# Nanobody variants against a DUF721 domain-containing protein

Our target was a DUF721 domain-containing protein from Bacteria candidate phyla.

Target sequence, possibly a single domain: MKKIGHLLQNRKLTKKTPLDDKSLFYIFDRIIKEEYGNRGIENIKAEYLKGKKLFIKADNSNWANEIWLNRNNLIEKMNREIGSEEIDELSL

Starting nanobody, numbered sequentially along the chain: ELQLVESGGGLVQAGGSLTVSCAASGSGFSRYILGWSRQAPGKERELVAEIFPAGSKVYADTVKGRFTISRDNAKNTLYLQMNSLKPEDTAMYYCAAWRVRVSAGYDEYYWGQGTQVTVSG

Computed backbone of the complex, before any changes:
């Protein structure tokens, strides 16, 4: 029974919390759904963040090739949704 | 950092409309993901709507088609226009602002104290 988006759940009011890579995964998933629909969500998953590099898993080589070809656009869209230049690479 | 103050709550009859507002003070408003959540007595707080710096929007299924989120970066203000209100929409409505700071290693997260919306049948 989870609601969409963990961003606005009843959390303690704090100015800063340790970086939670789930927040970036949520944003990535929104971009993937916009670009590729539910098929994209089913086949492309963010796995972890290392520095400013987001590591992605694609279920097959066709999806991996699509992400590779479109990676700069995806990075640009992610940073626009984040509101600043926080991600500079997607890696498969 | 931001300080957030909600306003515009009140009593409205079912089927009516109401707009709640969230005024922000501080810096960097345009770079925050903004949103509205609500909490009825005895229930968990739930997401109502989000709006991202690039302008994309997310709505809970229970309010789709009835509620509209918007932001005015020039006025540092977030809005929630609520139409076709139902008694089930009765709740304290909270605005929130959130930002991911990857290079700094943290998330920023702020919210206000809420504004009450009461929908009578």
């Amino acid at each position: 029974m989870k609601k969409i988006g963990h961003l606005l759940q009843n959390r303690k009011l704090t100015k800063k919390t340790p970086l939670d890579d789930k927040s970036l995964f949520y944003i990535f998933d929104r971009i993937i759904k916009e670009e590729y629909g539910n098929r994209g969500i089913e086949n492309i998953k963010a796995e972890y963040l290392k520095g400013k590099k987001l590591f992605i898993k694609a279920d097959n080589s066709n999806w991996a090739n699509e992400i590779w070809l479109n990676r700069n656009n995806l990075i640009e869209k992610m940073n626009r949704e984040i509101g600043s230049e926080e991600i500079d690479e997607l890696s498969l | 950092e931001l300080q957030l103050v909600e306003s515009g709550g009140g009593l409205v009859q079912a089927g009516g409309s109401l707009t709640v507002s969230c005024a922000a003070s501080g810096s960097g408003f345009s770079r925050y993901i903004l949103g509205w959540s609500r909490q009825a007595p005895g229930k968990e707080r739930e997401l109502v709507a989000e709006i991202f710096p690039a302008g994309s929007k997310v709505y809970a299924d229970t309010v789709k088609g009835r509620f509209t989120i918007s932001r005015d970066n020039a006025k540092n203000t977030l809005y929630l226009q609520m139409n076709s209100l139902k008694p089930e929409d009765t709740a304290m409505y909270y605005c929130a602002a959130w930002r991911v700071r990857v290079s700094a290693g943290y998330d920023e997260y702020y919210w206000g104290q809420g504004t009450q919306v009461t929908v009578s049948g």

All structures and binding outcomes here were predicted computationally, and none was measured.

## Trial 1: G35Q+S56R+W98Y

G35Q+S56R+W98Y was predicted to weaken binding greatly. In the starting binder, G35 grazed target L8, S56 hydrogen-bonded to target R30 and E81, and W98 lay against target L7, S23 and I27. The variant could not be placed reliably, so its contacts offered no explanation. The start remained the parent sequence, to be replaced only by a variant that ranked higher.

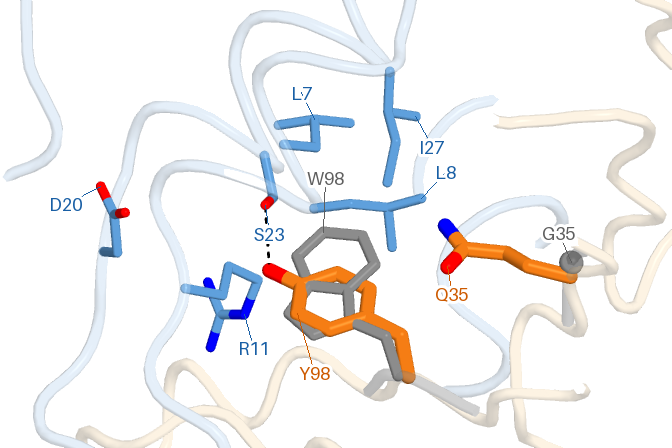
W98Y and G35Q near target L7, L8, S23 and I27, with old side chains gray, new ones orange and target residues blue. The close-ups each come from a single predicted structure, whose polar contacts are dashed; some don't hold up in repeat predictions, and the text doesn't count them.

## Trial 2: F52Y

F52Y was predicted to be neutral. This CDR2 ring rested against target R30 and E81, and as tyrosine it also reached target I27. Binder W98 meanwhile lost that same isoleucine, so one contact may simply have replaced another.

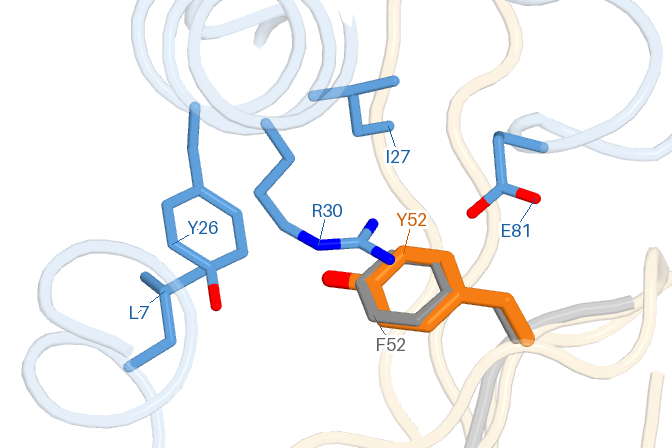
F52Y beside target Y26, I27, R30 and E81.

## Trial 3: R101H+D107I

R101H+D107I, both in CDR3, gave a predicted gain and entered the parent sequence. Binder position 101 only brushed the target with either residue. I107 kept the backbone hydrogen bond to target T17 and the contact with target L19, and added packing against that threonine. A hydrophobic side chain plausibly suited the neighboring leucine better than a carboxylate did, although neither swap was tested alone.

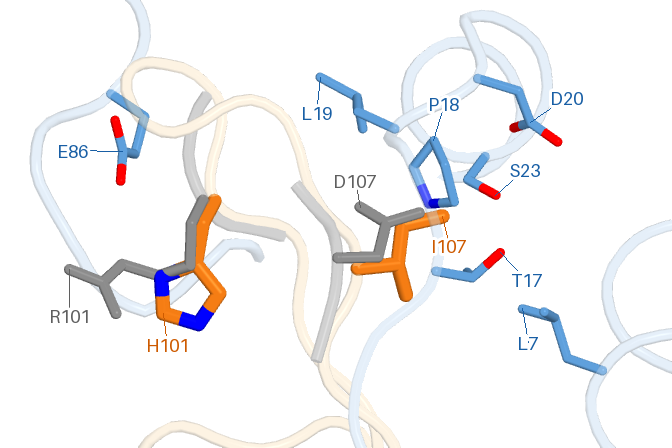
D107I and R101H with target T17, L19 and E86.

## Trial 4: R99S+V102I+Y106D

R99S+V102I+Y106D ranked far lower. In the parent sequence, R99 hydrogen-bonded to target S84, V102 nestled among target L24, L49, E86 and I87, and Y106 leaned on target K16. No trustworthy complex emerged for the variant, and we could not assign the loss to any one swap.

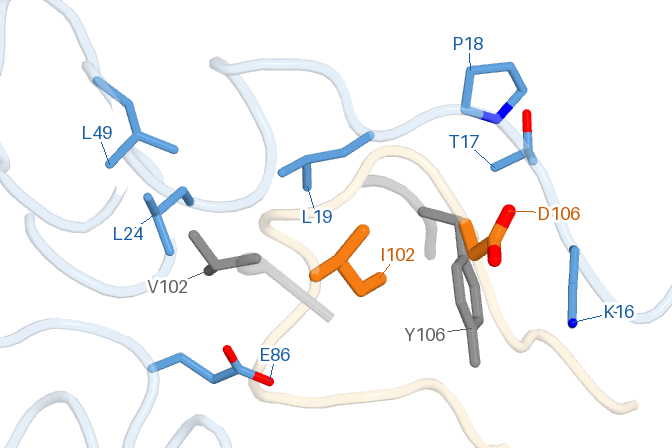
V102I and Y106D, overlaid on the earlier pose, near target K16, L24, L49 and E86.

## Trial 5: P53V

With P53V, the modelled interaction got stronger, and the swap was carried forward. The CDR2 proline had packed only against target E81. Valine extended that packing to target I82 and G83 and formed a backbone-to-backbone hydrogen bond with target E81. Proline has no amide hydrogen to donate and restricts the backbone, so replacing it probably let the loop pair with the end of this target helix.

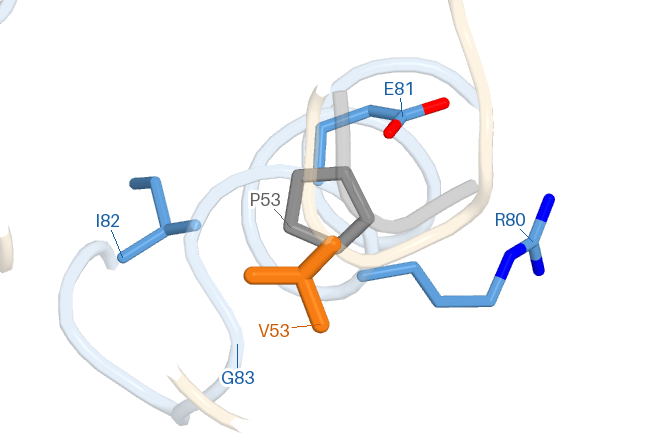
P53V alongside target R80, E81, I82 and G83.

## Trial 6: V102M+Y106W+Y109Q

V102M+Y106W+Y109Q brought a large predicted loss. Binder M102 gave up target L19 and L24 for L49 and I87, while binder W106 still met target K16. On the binder, Q109 kept its backbone bond to target K15 but lacked the tyrosine's packing on target T17. Either loss of packing could have contributed.

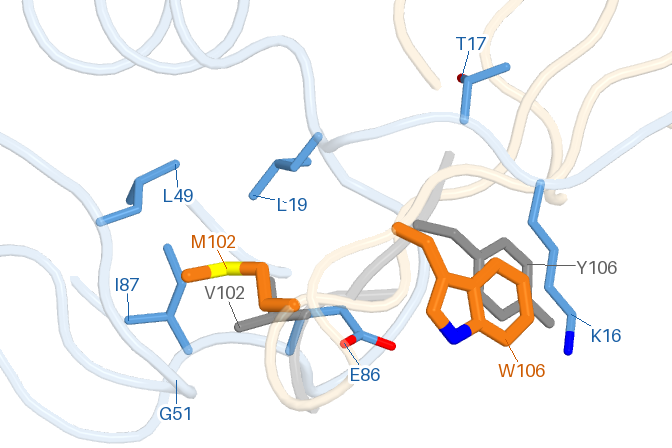
V102M and Y106W among target K16, L19, L49, E86 and I87.

## Trial 7: F52Y

F52Y, now on the updated parent sequence, was predicted to be deleterious. The ring kept target E81 but left target Y26 and R30 for I27, and binder E50 lost its hydrogen bond to target Y26. Recall that this swap was neutral earlier. The intervening changes, perhaps the adjacent V53, may have made the hydroxyl harder to accommodate.

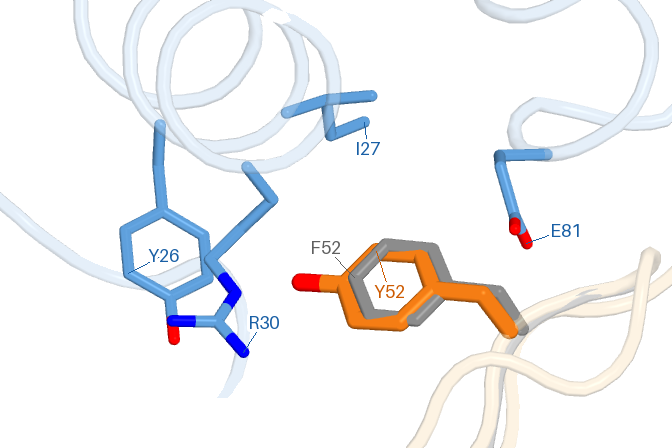
F52Y with target Y26, I27, R30 and E81.

## Trial 8: F52H+K57F+I107V

F52H+K57F+I107V was predicted to weaken binding sharply. Locally, little looked amiss: binder H52 added a hydrogen bond to target E81, and the other two positions kept their contacts. However, binder V53 lost its backbone pairing with target E81 and its packing on target I82 and G83. The cost may therefore have arisen at an unchanged neighbor.

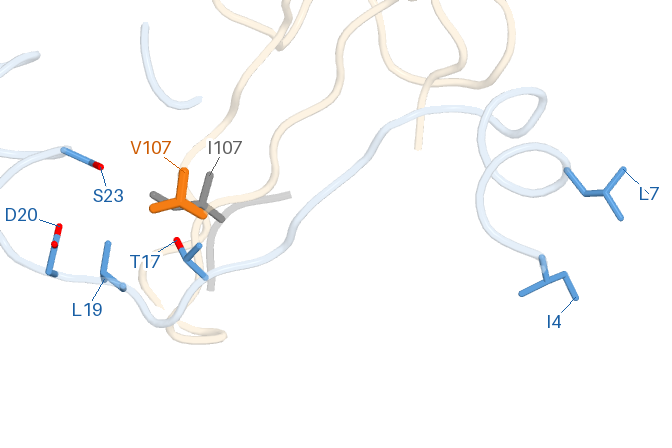
I107V near target T17, L19, D20 and S23.

## Trial 9: V100Y

V100Y ranked lower. This CDR3 valine had only skimmed the surface, whereas tyrosine pressed against target L19, S23, L24 and I82 and hydrogen-bonded to the serine. Elsewhere, binder E50 and G55 lost their hydrogen bonds to target Y26 and E81, respectively. Making room for the ring apparently cost more than its contacts returned.

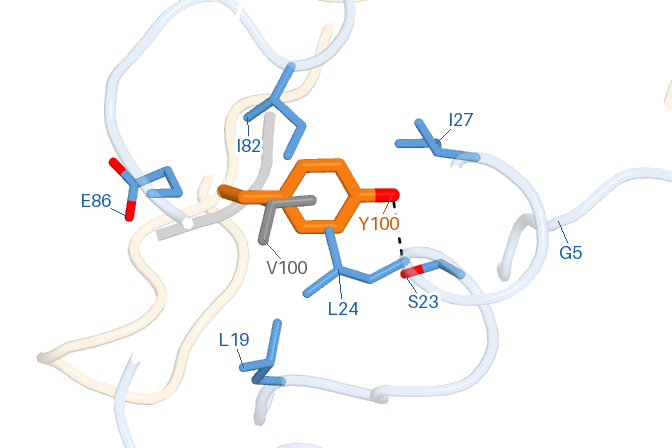
V100Y amid target L19, S23, L24 and I82.

## Trial 10: R31L+G105W+Y110Q

The modelled interaction got much weaker with R31L+G105W+Y110Q. Binder W105 kept the backbone bond to target L19 and added packing there, while position 31 stayed peripheral. Binder Q110 lost the tyrosine's contact with target K15, and binder V53 again slipped off target I82 and G83. We could not separate the three effects here.

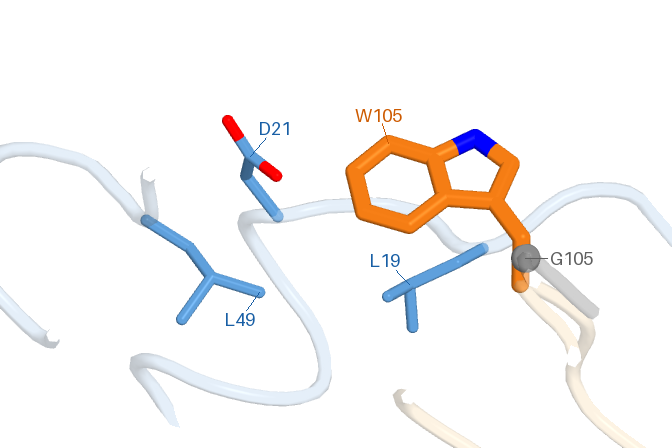
G105W beside target L19, D21 and L49.

## Trial 11: F52A+G55A+G105W

F52A+G55A+G105W was predicted to be strongly deleterious. F52A removed the ring that had covered target Y26, R30 and E81. The two binder glycines, 55 and 105, had made backbone hydrogen bonds to target E81 and L19, respectively, and side chains may have strained those loops. With no dependable placement of the variant, that remained a guess.

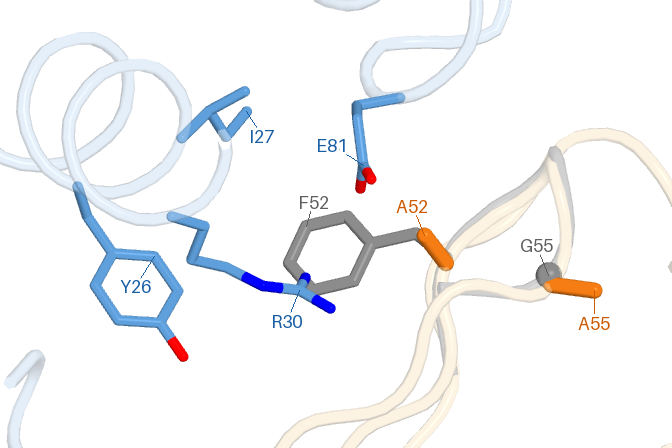
F52A and G55A with target Y26, I27, R30 and E81.

## Trial 12: V102K

V102K alone produced a large predicted loss. Lysine found a hydrogen bond to the backbone of target G51, but valine's backbone bond to target E86 disappeared. A long, charged side chain was probably a poor match for target L19, L24 and L49, particularly with target K52 nearby.

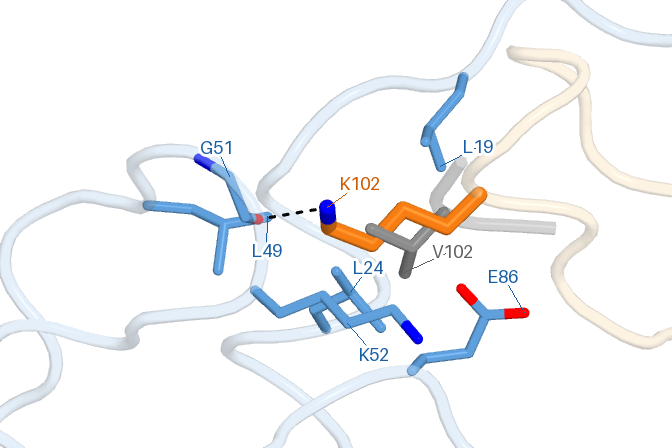
V102K among target L19, L24, L49, G51, K52 and E86.

## Trial 13: K57T

K57T left predicted binding essentially unchanged and was not kept at this point. The binder's lysine had made only glancing contact with target R30. Threonine hydrogen-bonded to that arginine through its backbone, which showed us that an extra bond need not raise a design's rank.

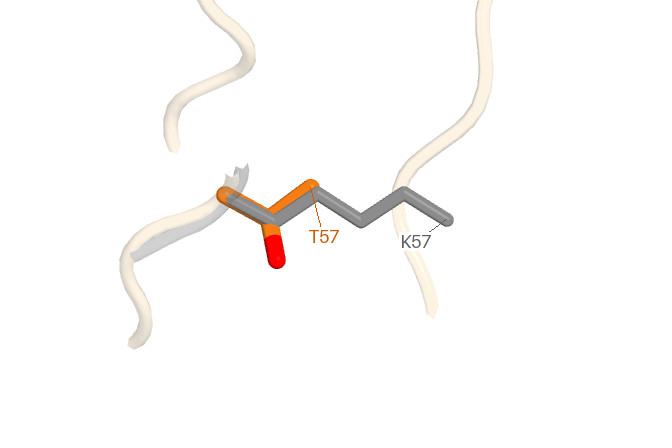
K57T, with no target residue close enough to be drawn.

## Trial 14: V102L+I107Y

V102L+I107Y ranked far below the parent sequence. The binder shifted on the target, and its L102 lost target L19 and L24, as methionine had. Binder Y107 reached target D20 and D21 but gave up the backbone pairing with target T17. Two enlarged side chains may have pushed CDR3 out of position.

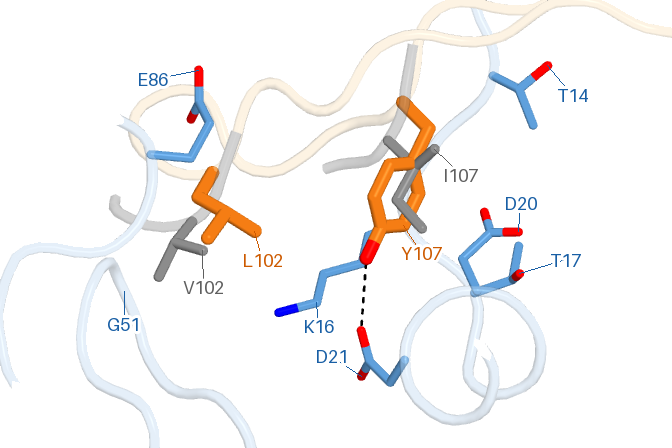
V102L and I107Y near target T17, D20, D21 and E86.

## Trial 15: K57T+E108D+Y109R

K57T+E108D+Y109R was predicted to be neutral. Binder T57 again bonded to target R30, and position 108 stayed at the fringe. Binder R109 preserved the backbone pairing with target K15 and exchanged packing on target T17 for a hydrogen bond, seemingly an even trade.

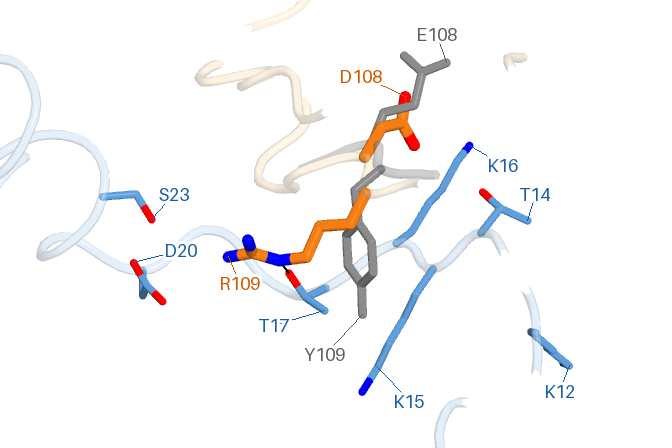
Y109R and E108D beside target K15, K16 and T17.

## Trial 16: K57T+W98V+I107Y

K57T+W98V+I107Y was predicted to strengthen binding, and all three swaps joined the parent sequence. Binder W98 had rested on target Y26 and I27, whereas valine met target L7 and L8. Binder Y107 spread across target L7, L19, D20, S23 and L24, hydrogen-bonded to the aspartate's backbone, and this time kept the pairing with target T17. Binder T57 hardly touched the target.

Why did tyrosine fit differently here? Perhaps shrinking position 98 made room for it, or perhaps retaining binder V102 held the loop in place. No variant separated those explanations.

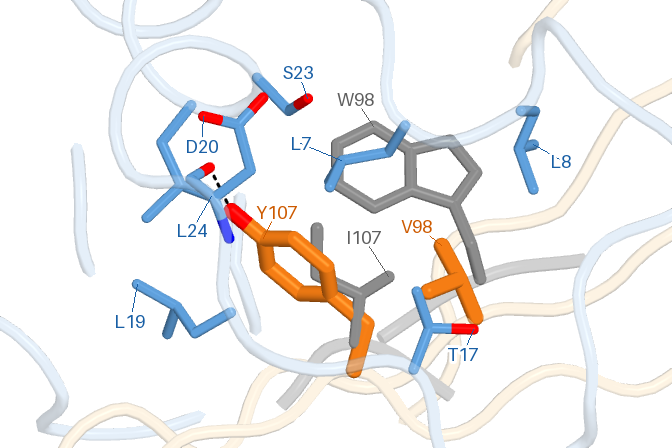
I107Y and W98V with target L7, L8, T17, L19, D20, S23 and L24.

## Trial 17: R31L

With R31L, the modelled interaction became far weaker. Both arginine and leucine at this CDR1 position scarcely reached target I82, so local contacts did not explain the result. Binder E50 lost its packing on target Y26, and binder Y107 lost target S23 and L24, suggesting an indirect effect.

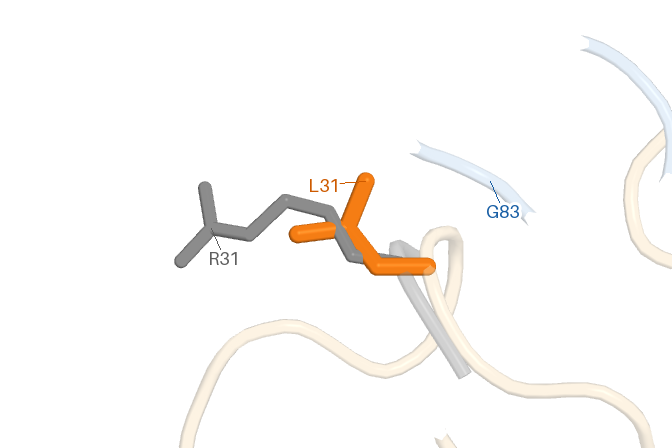
R31L near target G83.

## The final design and what the predictions favored

The best design came from trial 16. It carried P53V+K57T+W98V+R101H+D107Y relative to the start, ranked far higher, and had a confidently predicted interface.

Final sequence: ELQLVESGGGLVQAGGSLTVSCAASGSGFSRYILGWSRQAPGKERELVAEIFVAGSTVYADTVKGRFTISRDNAKNTLYLQMNSLKPEDTAMYYCAAVRVHVSAGYYEYYWGQGTQVTVSG

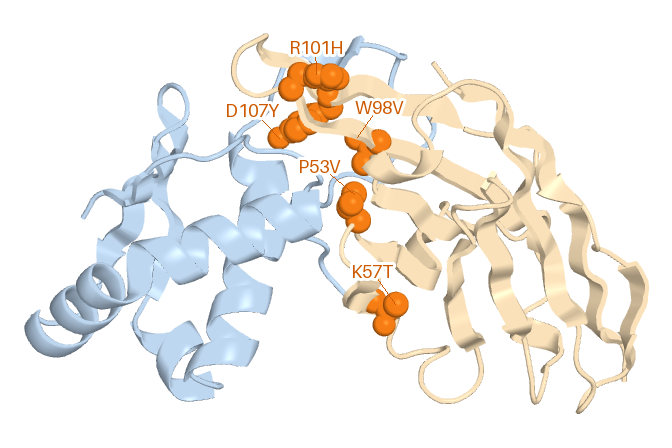
The whole final complex, with the target pale blue, the binder pale orange and side chains that differ from the start as orange spheres.

So what did this target want? In CDR2, the predictions favored phenylalanine at 52 against target Y26, I27, R30 and E81, followed by valine at 53, whose backbone could pair with target E81. Binder E50 supplied a hydrogen bond to target Y26 that several lower-ranked variants lost.

In CDR3, they favored backbone pairing from binder positions 105, 107 and 109 to target L19, T17 and K15, respectively. Around that support sat a compact valine at 102, against target L19 and L49, and a hydrophobic or aromatic residue at 107. The highest-ranked combination put tyrosine there and a small hydrophobic residue at 98, facing target L7 and L8.

The predictions disfavored lysine at binder position 102, tyrosine at 100 and leucine in place of R31. Larger hydrophobic residues at 102 and tryptophan at 105 also ranked poorly, though they were tested only alongside other swaps. Overall, added bulk was favored only where the backbone pairing of both loops survived.